Interviewer: What is the target, and where does the binder meet it?

Designer: The target is a beta-lactamase from Campylobacter. The binder, a nanobody, is modelled against a mostly helical surface that mixes hydrophobic, polar and charged side chains. Every structure and outcome here is a computed prediction rather than a laboratory measurement.

Interviewer: The target sequence is: MKKTLLLFVVALCAFGGDFEDGLEAYTKADFKTAFDKFSIACEANNGDACTKLGSMYYFSRGVKADKQKAFELFTKACDANSKDGCSSLGGMYKKGESVSADAQKAQELFEKACELKEGYSCSVAGSYYLEKQTPEGFKKAKEFFDKSCSLGDKMGCQFAGDLRRSKRL

The starting nanobody is: QVQLVESGGGMVQPGGSLRLSCAASGFTLSPSYLSWVRRAPGKGPEWVSTIFVLFGLTNYADSVKGRFTISRDNAKNTLYLQMNSLKPEDTALYYCAALPFSDFENHWGQGTQVTVSS

Predicted structure:
């Protein structure tokens, strides 16, 4: 049992090691190593690795820019519940990058990223409800901005405070 | 494409006044957050004032409260900063910044210089 448990723990650490190795390489601007490590981890369904790899294609970090590839990788990342992957994918739908612009799909993706505790995406999600300019929309926006604030996003704190000051709740 | 163009800077003596303008294009001012940010020589950016256009809600840095007034004219798509009782420490490059809810991205102008000296 003790030896079997040790082998299981080592196997779990090995699956996480490629992503961490990729992050270390990325921090040192060793983009070739970062790309290779993130590729391995993303193929093993590490959603955050897929997000990093997608960002490398999006921003041309160590590879030629390829927004279609970035879109595919952010899709895989969000399907694997990467909060940053969902946020990035939502951004691509909002701008119509490698996909027809779709505000409703973007909203759904920012709301999913918010559920996954991506604070910025909570503020973006709240903005969709705010722009409805209805009492129900303002109430829903406040919920999202409060969550954004609680997740450490100072912009969400400001939006929640301003909405309260507006007296439209 | 979003564009912001500042104007109205210049040289003024302490105690004087200036009015800065920021002409916006590529989005409507409402709904958006609009801000003035300044950068003094050798300093990093310092937030000055923000207006949430949809509700007309304003906020000011403590250093400018009571002296500066942010406003806008939605028909002209223009943001203003009225600066009164100017002090030498107000000397800076003043930037207009926008966060339109239509794209939820920060946009910056090129800045207008304000110099307060005798």
């Amino acid at each position: 049992m003790k030896k079997t448990l040790l082998l299981f723990v080592v196997a779990l650490c090995a699956f996480g090691g490629d992503f961490e190795d990729g992050l270390e390489a990325y921090t040192k601007a060793d983009f070739k190593t970062a790309f290779d490590k993130f590729s391995i981890a993303c193929e093993a369904n590490n959603g955050d690795a897929c997000t990093k790899l997608g960002s490398m294609y999006y921003f041309s970090r160590g590879v030629k820019a390829d927004k279609q590839k970035a879109f595919e990788l952010f899709t895989k990342a969000c399907d694997a519940n990467s909060k940053d992957g969902c946020s990035s994918l939502g951004g691509m739908y909002k701008k119509g990058e490698s996909v027809s612009a779709d505000a409703q799909k973007a909203q759904e993706l920012f709301e999913k990223a918010c559920e996954l505790k991506e604070g910025y995406s909570c503020s973006v999600a709240g903005s969709y409800y705010l722009e409805k300019q209805t009492p129900e929309g303002f109430k829903k926006a406040k919920e999202f901005f409060d969550k954004s604030c609680s997740l450490g996003d100072k912009m969400g704190c400001q939006f929640a405070g301003d909405l309260r000051r507006s007296k439209r709740l | 494409q979003v564009q912001l163009v500042e104007s109205g800077g210049g040289m003024v003596q302490p105690g004087g006044s200036l009015r800065l303008s920021c002409a916006a294009s590529g989005f409507t001012l409402s709904p958006s957050y609009l801000s003035w940010v300044r950068r003094a020589p050798g300093k990093g950016p310092e937030w000055v004032s923000t207006i949430f256009v949809l509700f007309g809600l304003t906020n000011y840095a403590d250093s400018v409260k009571g002296r500066f007034t942010i406003s806008r004219d939605n028909a002209k798509n223009t943001l203003y900063l009225q600066m009164n009782s100017l002090k030498p420490e107000d000397t800076a490059l003043y930037y207009c910044a926008a966060l339109p809810f239509s794209d939820f991205e920060n946009h910056w102008g090129q800045g207008t210089q304000v110099t307060v000296s005798s």

Numbering runs sequentially along each chain, with no antibody scheme. Each mutant is built on the template, meaning the best design so far. What does the binder swap p.Phe55Val, in CDR2, do?

Designer: It is predicted to diminish binding. The binder's Phe55 rests against target Leu130, Phe138, Leu163, Ser166 and Arg168. The mutant has no reliable pose, so its contacts are unknown, but valine may be too short to reach this partly hydrophobic patch.

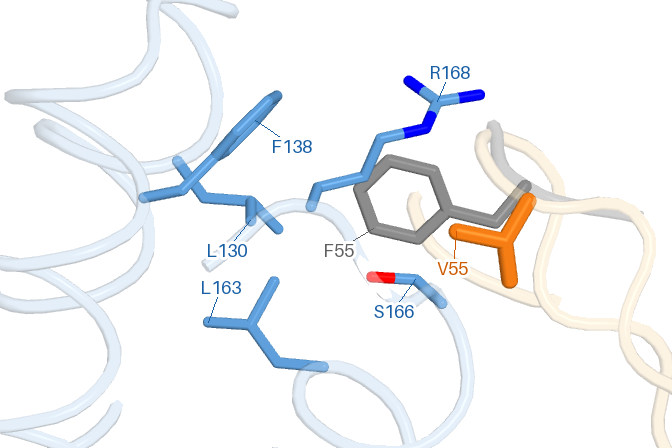
The p.Phe55Val mutant is overlaid on the template's pose, with the old side chain gray, the new one orange, and target Leu130, Phe138, Leu163, Ser166 and Arg168 blue. In every panel, a dashed line is a polar contact in that particular model; the description keeps to bonds found in a majority of the models.

Interviewer: What about p.Ser102Trp, in CDR3?

Designer: Predicted affinity decreases. The binder's Ser102 only grazes target Glu131, and with tryptophan the nanobody cannot be placed with confidence. Serine has little contact to lose, so the likelier trouble is fitting in a bulky double ring.

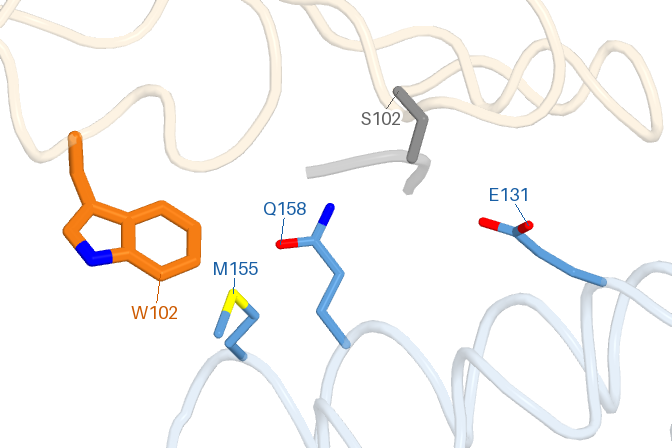
The p.Ser102Trp mutant is laid onto the template's pose near target Glu131, Met155 and Gln158.

Interviewer: How does p.Phe55Leu fare?

Designer: It is predicted to boost binding and becomes the template. Leu55 gives up the ring's contacts with target Leu130 and Phe138, keeps Leu163 and Ser166, adds Asp162, and exchanges packing on Arg168 for a backbone hydrogen bond. Nearby, binder Phe52 reaches target Phe159 and binder Leu54 reaches target Glu131. The binder's Tyr33 gains a hydrogen bond to target Gln158 while losing its packing against Asp162. Leucine plausibly offers more reach than valine while letting the loop settle better than a rigid ring does.

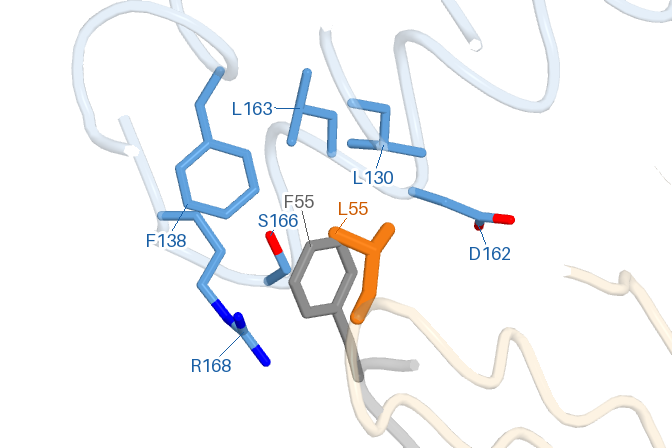
The p.Phe55Leu swap is shown with target Leu130, Phe138, Asp162, Leu163, Ser166 and Arg168.

Interviewer: And the same substitution in CDR3, p.Phe104Leu?

Designer: That mutant is far inferior by the score. The binder's Phe104 lies across target Tyr120, Ser123, Val124, Ser127, Met155 and Phe159, with a backbone hydrogen bond to Tyr120. No trustworthy pose emerges with leucine. My inference is that this broad patch needs a large, flat side chain, and hydrophobicity alone is not enough.

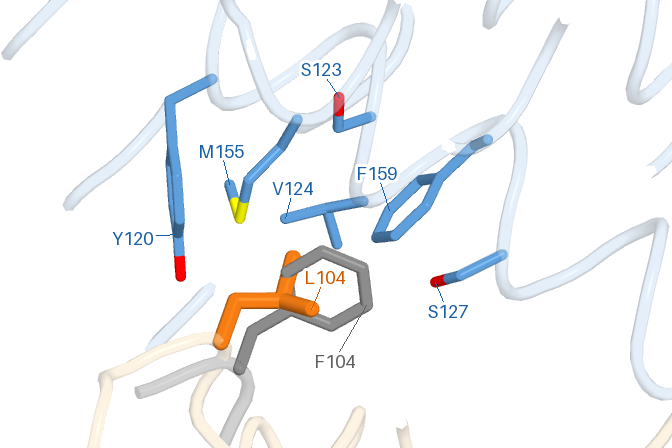
The p.Phe104Leu swap appears among target Tyr120, Ser123, Val124, Ser127, Met155 and Phe159.

Interviewer: What happens with p.Leu54Asn, in CDR2?

Designer: Predicted affinity decreases sharply. The binder's Leu54 sits against target Leu130, Glu131 and Gln133, whereas the mutant's placement is uncertain. Asparagine is similar in size but polar, and its amide is probably a poor partner for Leu130 and the carbon stems of the other two side chains.

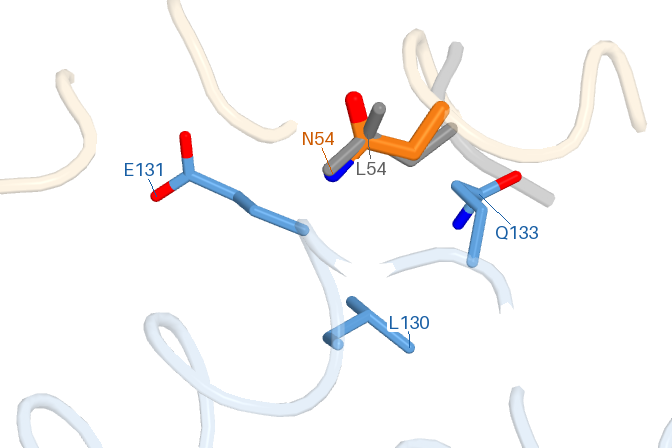
The p.Leu54Asn mutant is superimposed on the template's pose beside target Leu130, Glu131 and Gln133.

Interviewer: How does p.Leu55Trp compare with the template?

Designer: It is predicted to diminish binding greatly. The binder's Leu55 fits against target Asp162, Leu163 and Ser166 and has its backbone bond to Arg168. Tryptophan yields no dependable pose. Since leucine also outranks phenylalanine here, excess bulk is a reasonable explanation.

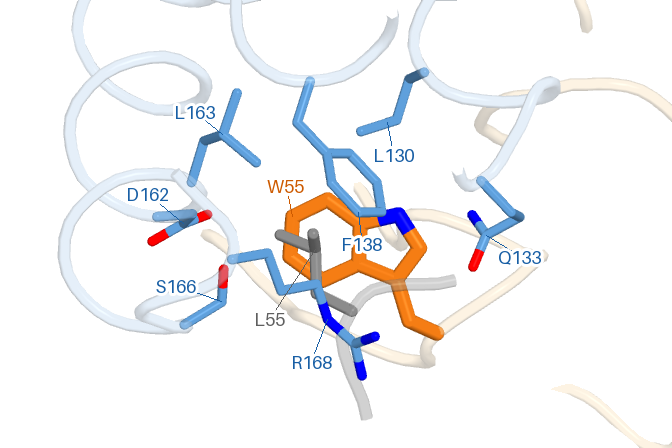
The p.Leu55Trp swap is drawn with target Leu130, Gln133, Phe138, Asp162, Leu163, Ser166 and Arg168.

Interviewer: Turning to CDR1, what does p.Tyr33Arg do?

Designer: It causes a large decrease in predicted affinity. The binder's Tyr33 hydrogen-bonds to target Gln158 and Asp162 while leaning on Gln158 and Phe159. Arginine could in principle pair with the aspartate, but there is no confident model of this complex to show it. Losing a ring that both packs and positions a hydroxyl may be the cost.

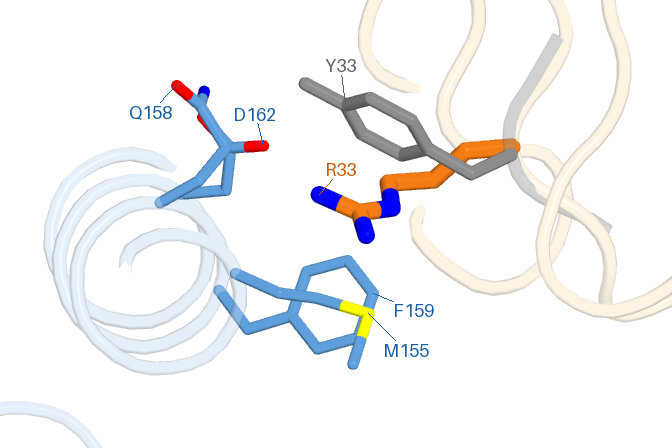
The p.Tyr33Arg mutant is overlaid on the template's pose with target Met155, Gln158, Phe159 and Asp162.

Interviewer: And p.Phe101Leu, in CDR3?

Designer: It is inferior by the score. The binder's Phe101 touches target Ser127, Leu130, Glu131 and Phe159. Leucine keeps the last two and a backbone hydrogen bond to target Lys94. Binder Leu55 picks up target Leu130, but binder Tyr33 loses its bond to Gln158, and binder Phe52 comes away from Phe159 and Asp162. The ring seems to span this patch and help seat the other loops.

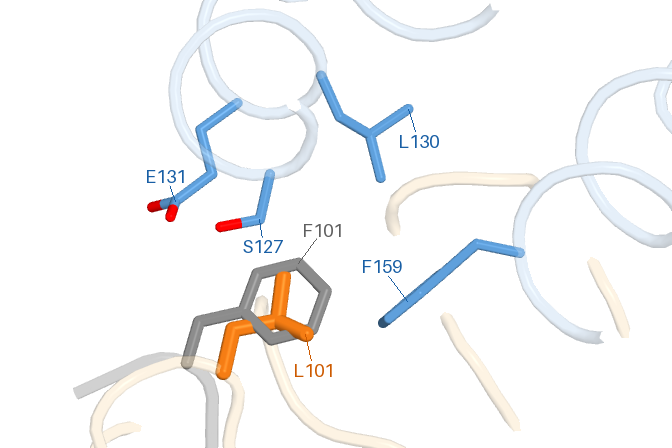
The p.Phe101Leu swap is shown against target Ser127, Leu130, Glu131 and Phe159.

Interviewer: What comes of p.Asn106Trp, further along CDR3?

Designer: Predicted affinity increases greatly, and the swap joins Leu55 in the template. The binder's Asn106 has no consistent contact with the target, while tryptophan settles against target Met155. Binder Tyr33 also meets that methionine as binder Phe104 leaves it. The binder's Leu55 and Asp103 add packing against target Arg168 and Lys95, respectively. An aromatic face suits methionine's sulfur-containing side chain, so covering it may explain the gain, though the other shifts could contribute.

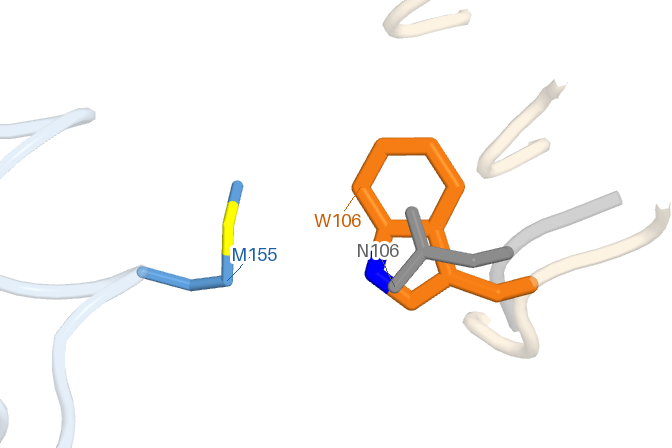
The p.Asn106Trp swap is pictured beside target Met155.

Interviewer: With Trp106 in place, what does p.Phe101Leu do?

Designer: It is predicted to diminish binding severely. Leucine retains only target Glu131, losing Ser127, Leu130, Phe159 and the backbone bond to Lys94. The binder's Pro31, Phe52 and Asp103 also part from target Glu131, Asp162 and Lys95, respectively, although binder Tyr33 gains packing on Gln158. The tryptophan apparently cannot make up for the missing ring.

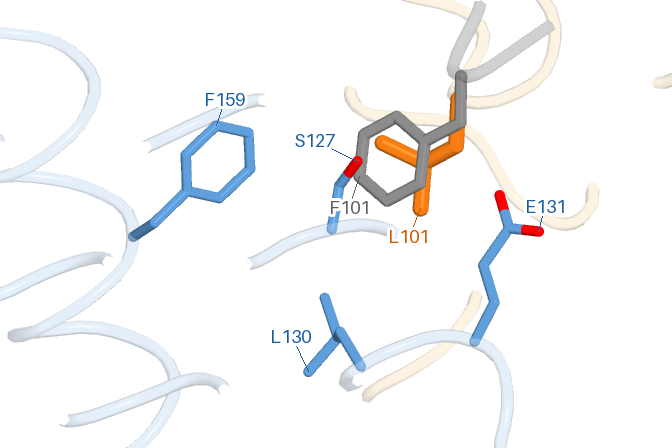
The p.Phe101Leu swap is drawn with target Ser127, Leu130, Glu131 and Phe159.

Interviewer: How about p.Leu57Val, in CDR2?

Designer: This mutant is superior by the score, so Val57 is carried forward with Leu55 and Trp106. Leucine lies against target Asp162 and Arg165, and valine against Asp162 and Ser166. The binder's Asn59 now hydrogen-bonds to both Asp162 and Arg165. The shorter side chain may make room for that polar neighbour to approach the charged pair.

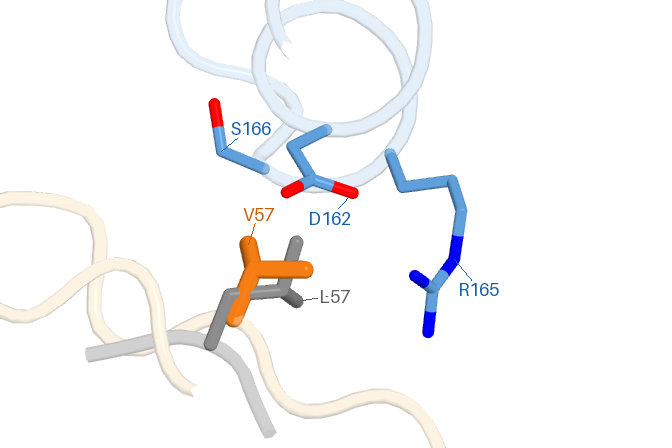
The p.Leu57Val swap appears with target Asp162, Arg165 and Ser166.

Interviewer: What is the result for p.Leu55Tyr?

Designer: Predicted affinity decreases steeply. Tyrosine touches target Leu130, Phe138, Ser166 and Arg168, much as phenylalanine does, but forfeits leucine's contacts with Asp162 and Leu163 and the backbone bond to Arg168. Binder Phe52 loses target Phe159, and binder Leu54 loses target Glu131. Both contacts first appear with Leu55, which suggests that a ring here seats CDR2 less well.

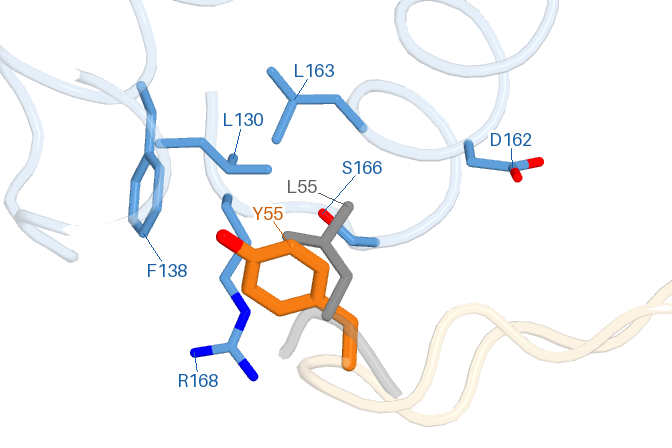
The p.Leu55Tyr swap is shown among target Leu130, Phe138, Asp162, Leu163, Ser166 and Arg168.

Interviewer: And p.Ser102Gln?

Designer: Predicted affinity is essentially unchanged, and the template keeps serine. Either residue merely brushes target Lys94, so the longer polar side chain seems to find nothing useful to hold.

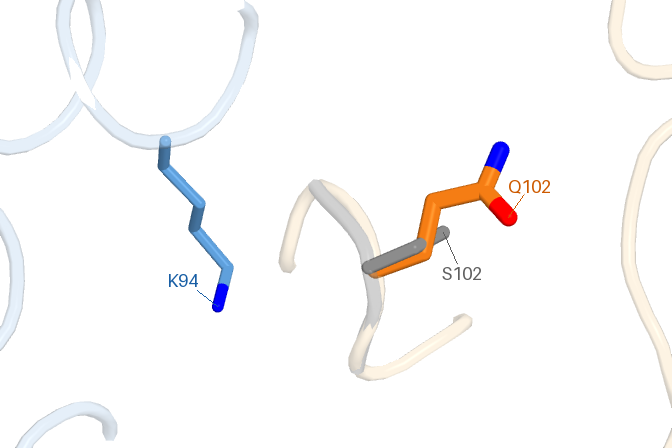
The p.Ser102Gln swap is drawn near target Lys94.

Interviewer: Where does p.Tyr33Gln rank?

Designer: By the score, it is far inferior to the template. Glutamine still hydrogen-bonds to target Asp162 and touches Phe159, but loses both the bond and the packing with Gln158. Binder Thr58 also loses a backbone hydrogen bond to target Arg165, and binder Phe101 leaves target Leu130. A flexible amide appears to do only part of tyrosine's job.

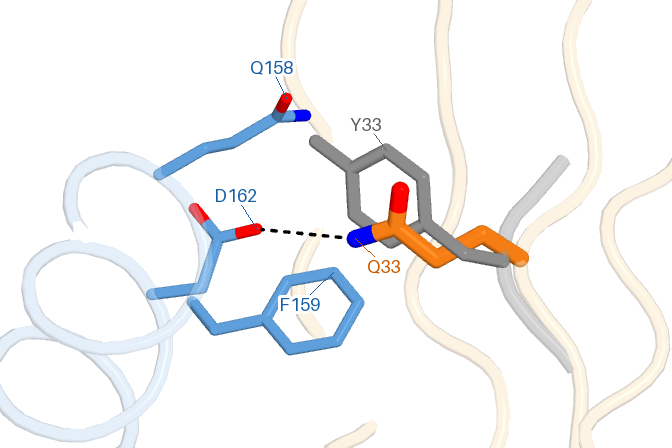
The p.Tyr33Gln swap is pictured with target Gln158, Phe159 and Asp162.

Interviewer: What does p.Tyr33Arg do on this template?

Designer: It is again predicted to diminish binding greatly. Arginine forms a salt bridge with target Asp162, hydrogen-bonds to Gln158 and touches Phe159, and binder Leu55 gains target Leu130. However, tyrosine's packing on Gln158 disappears. The binder's Val57 and Asn59 lose their hold on Asp162, and its Thr58 loses the backbone bond to Arg165. The salt bridge may come at the expense of CDR2's contacts around that same aspartate.

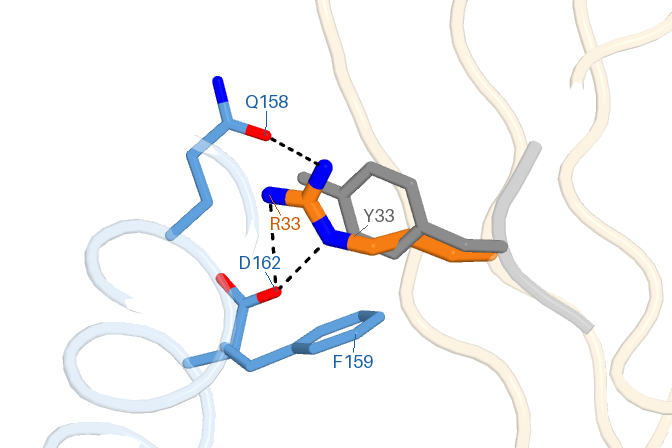
The p.Tyr33Arg swap is shown beside target Gln158, Phe159 and Asp162.

Interviewer: How does p.Ser102Thr fare?

Designer: It is about level by the score, so serine stays. Threonine, like serine, makes only glancing contact with target Lys94. This position seems to tolerate modest polar side chains, though not tryptophan's bulk.

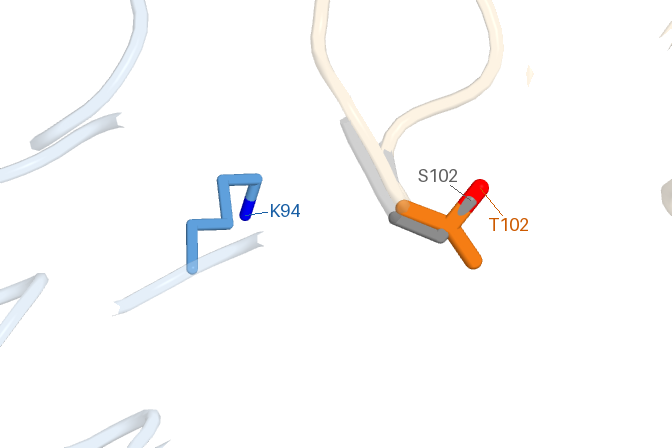
The p.Ser102Thr swap appears next to target Lys94.

Interviewer: And p.Phe101Leu, now that Val57 is present?

Designer: Predicted affinity decreases. Leucine keeps target Ser127, Glu131 and the backbone bond to Lys94, but misses the hydrophobic Leu130 and Phe159. Binder Pro31 loses target Glu131, and binder Tyr33 loses its bond to Gln158. On every template where it appears, Leu101 fails to touch Leu130, which suggests it is too small to bridge the patch.

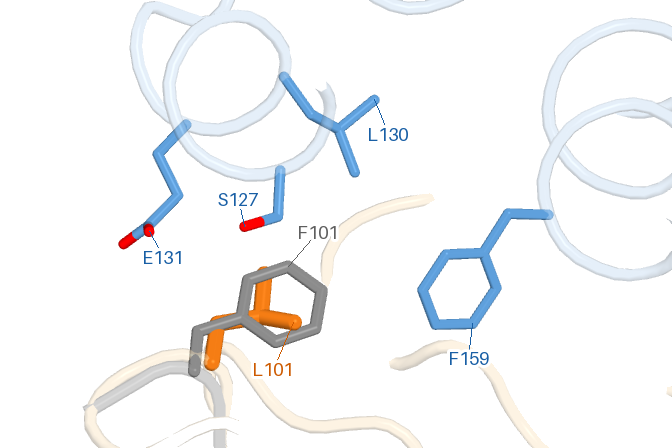
The p.Phe101Leu swap is pictured among target Ser127, Leu130, Glu131 and Phe159.

Interviewer: Which design ranks highest overall?

Designer: The one carrying p.Phe55Leu, p.Leu57Val and p.Asn106Trp. It is far superior to the start by the score, and its interface is predicted with confidence. Its sequence is: QVQLVESGGGMVQPGGSLRLSCAASGFTLSPSYLSWVRRAPGKGPEWVSTIFVLLGVTNYADSVKGRFTISRDNAKNTLYLQMNSLKPEDTALYYCAALPFSDFEWHWGQGTQVTVSS

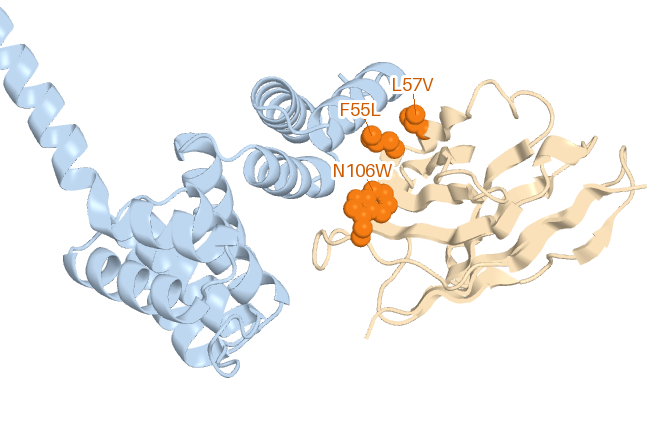
The whole final complex has the target in pale blue and the binder in pale orange, with side chains that differ from the start as orange spheres.

Interviewer: So what does this target want from a binder?

Designer: The predictions favor aromatic residues in CDR3, with binder Phe101 spanning target Leu130 and Phe159, and binder Phe104 covering the patch around Tyr120 and Val124. They also favor Trp106, although its contact with target Met155 is not among those of the final model, so the reason is less certain. In CDR1, Tyr33 combines ring packing with hydrogen bonds to target Gln158 and Asp162. The binder's Glu105 forms a salt bridge with target Lys95, but no mutant tests its worth.

In CDR2, the predictions favor aliphatic side chains of particular sizes: leucine at 54 and 55, and valine at 57, with Asn59 bonding to target Asp162 and Arg165. Binder position 102 accepts serine, threonine or glutamine about equally. The choices they disfavor are leucine at 101 or 104, asparagine at 54, valine or an aromatic ring at 55, tryptophan at 102, and glutamine or arginine at 33, even when the arginine makes a salt bridge.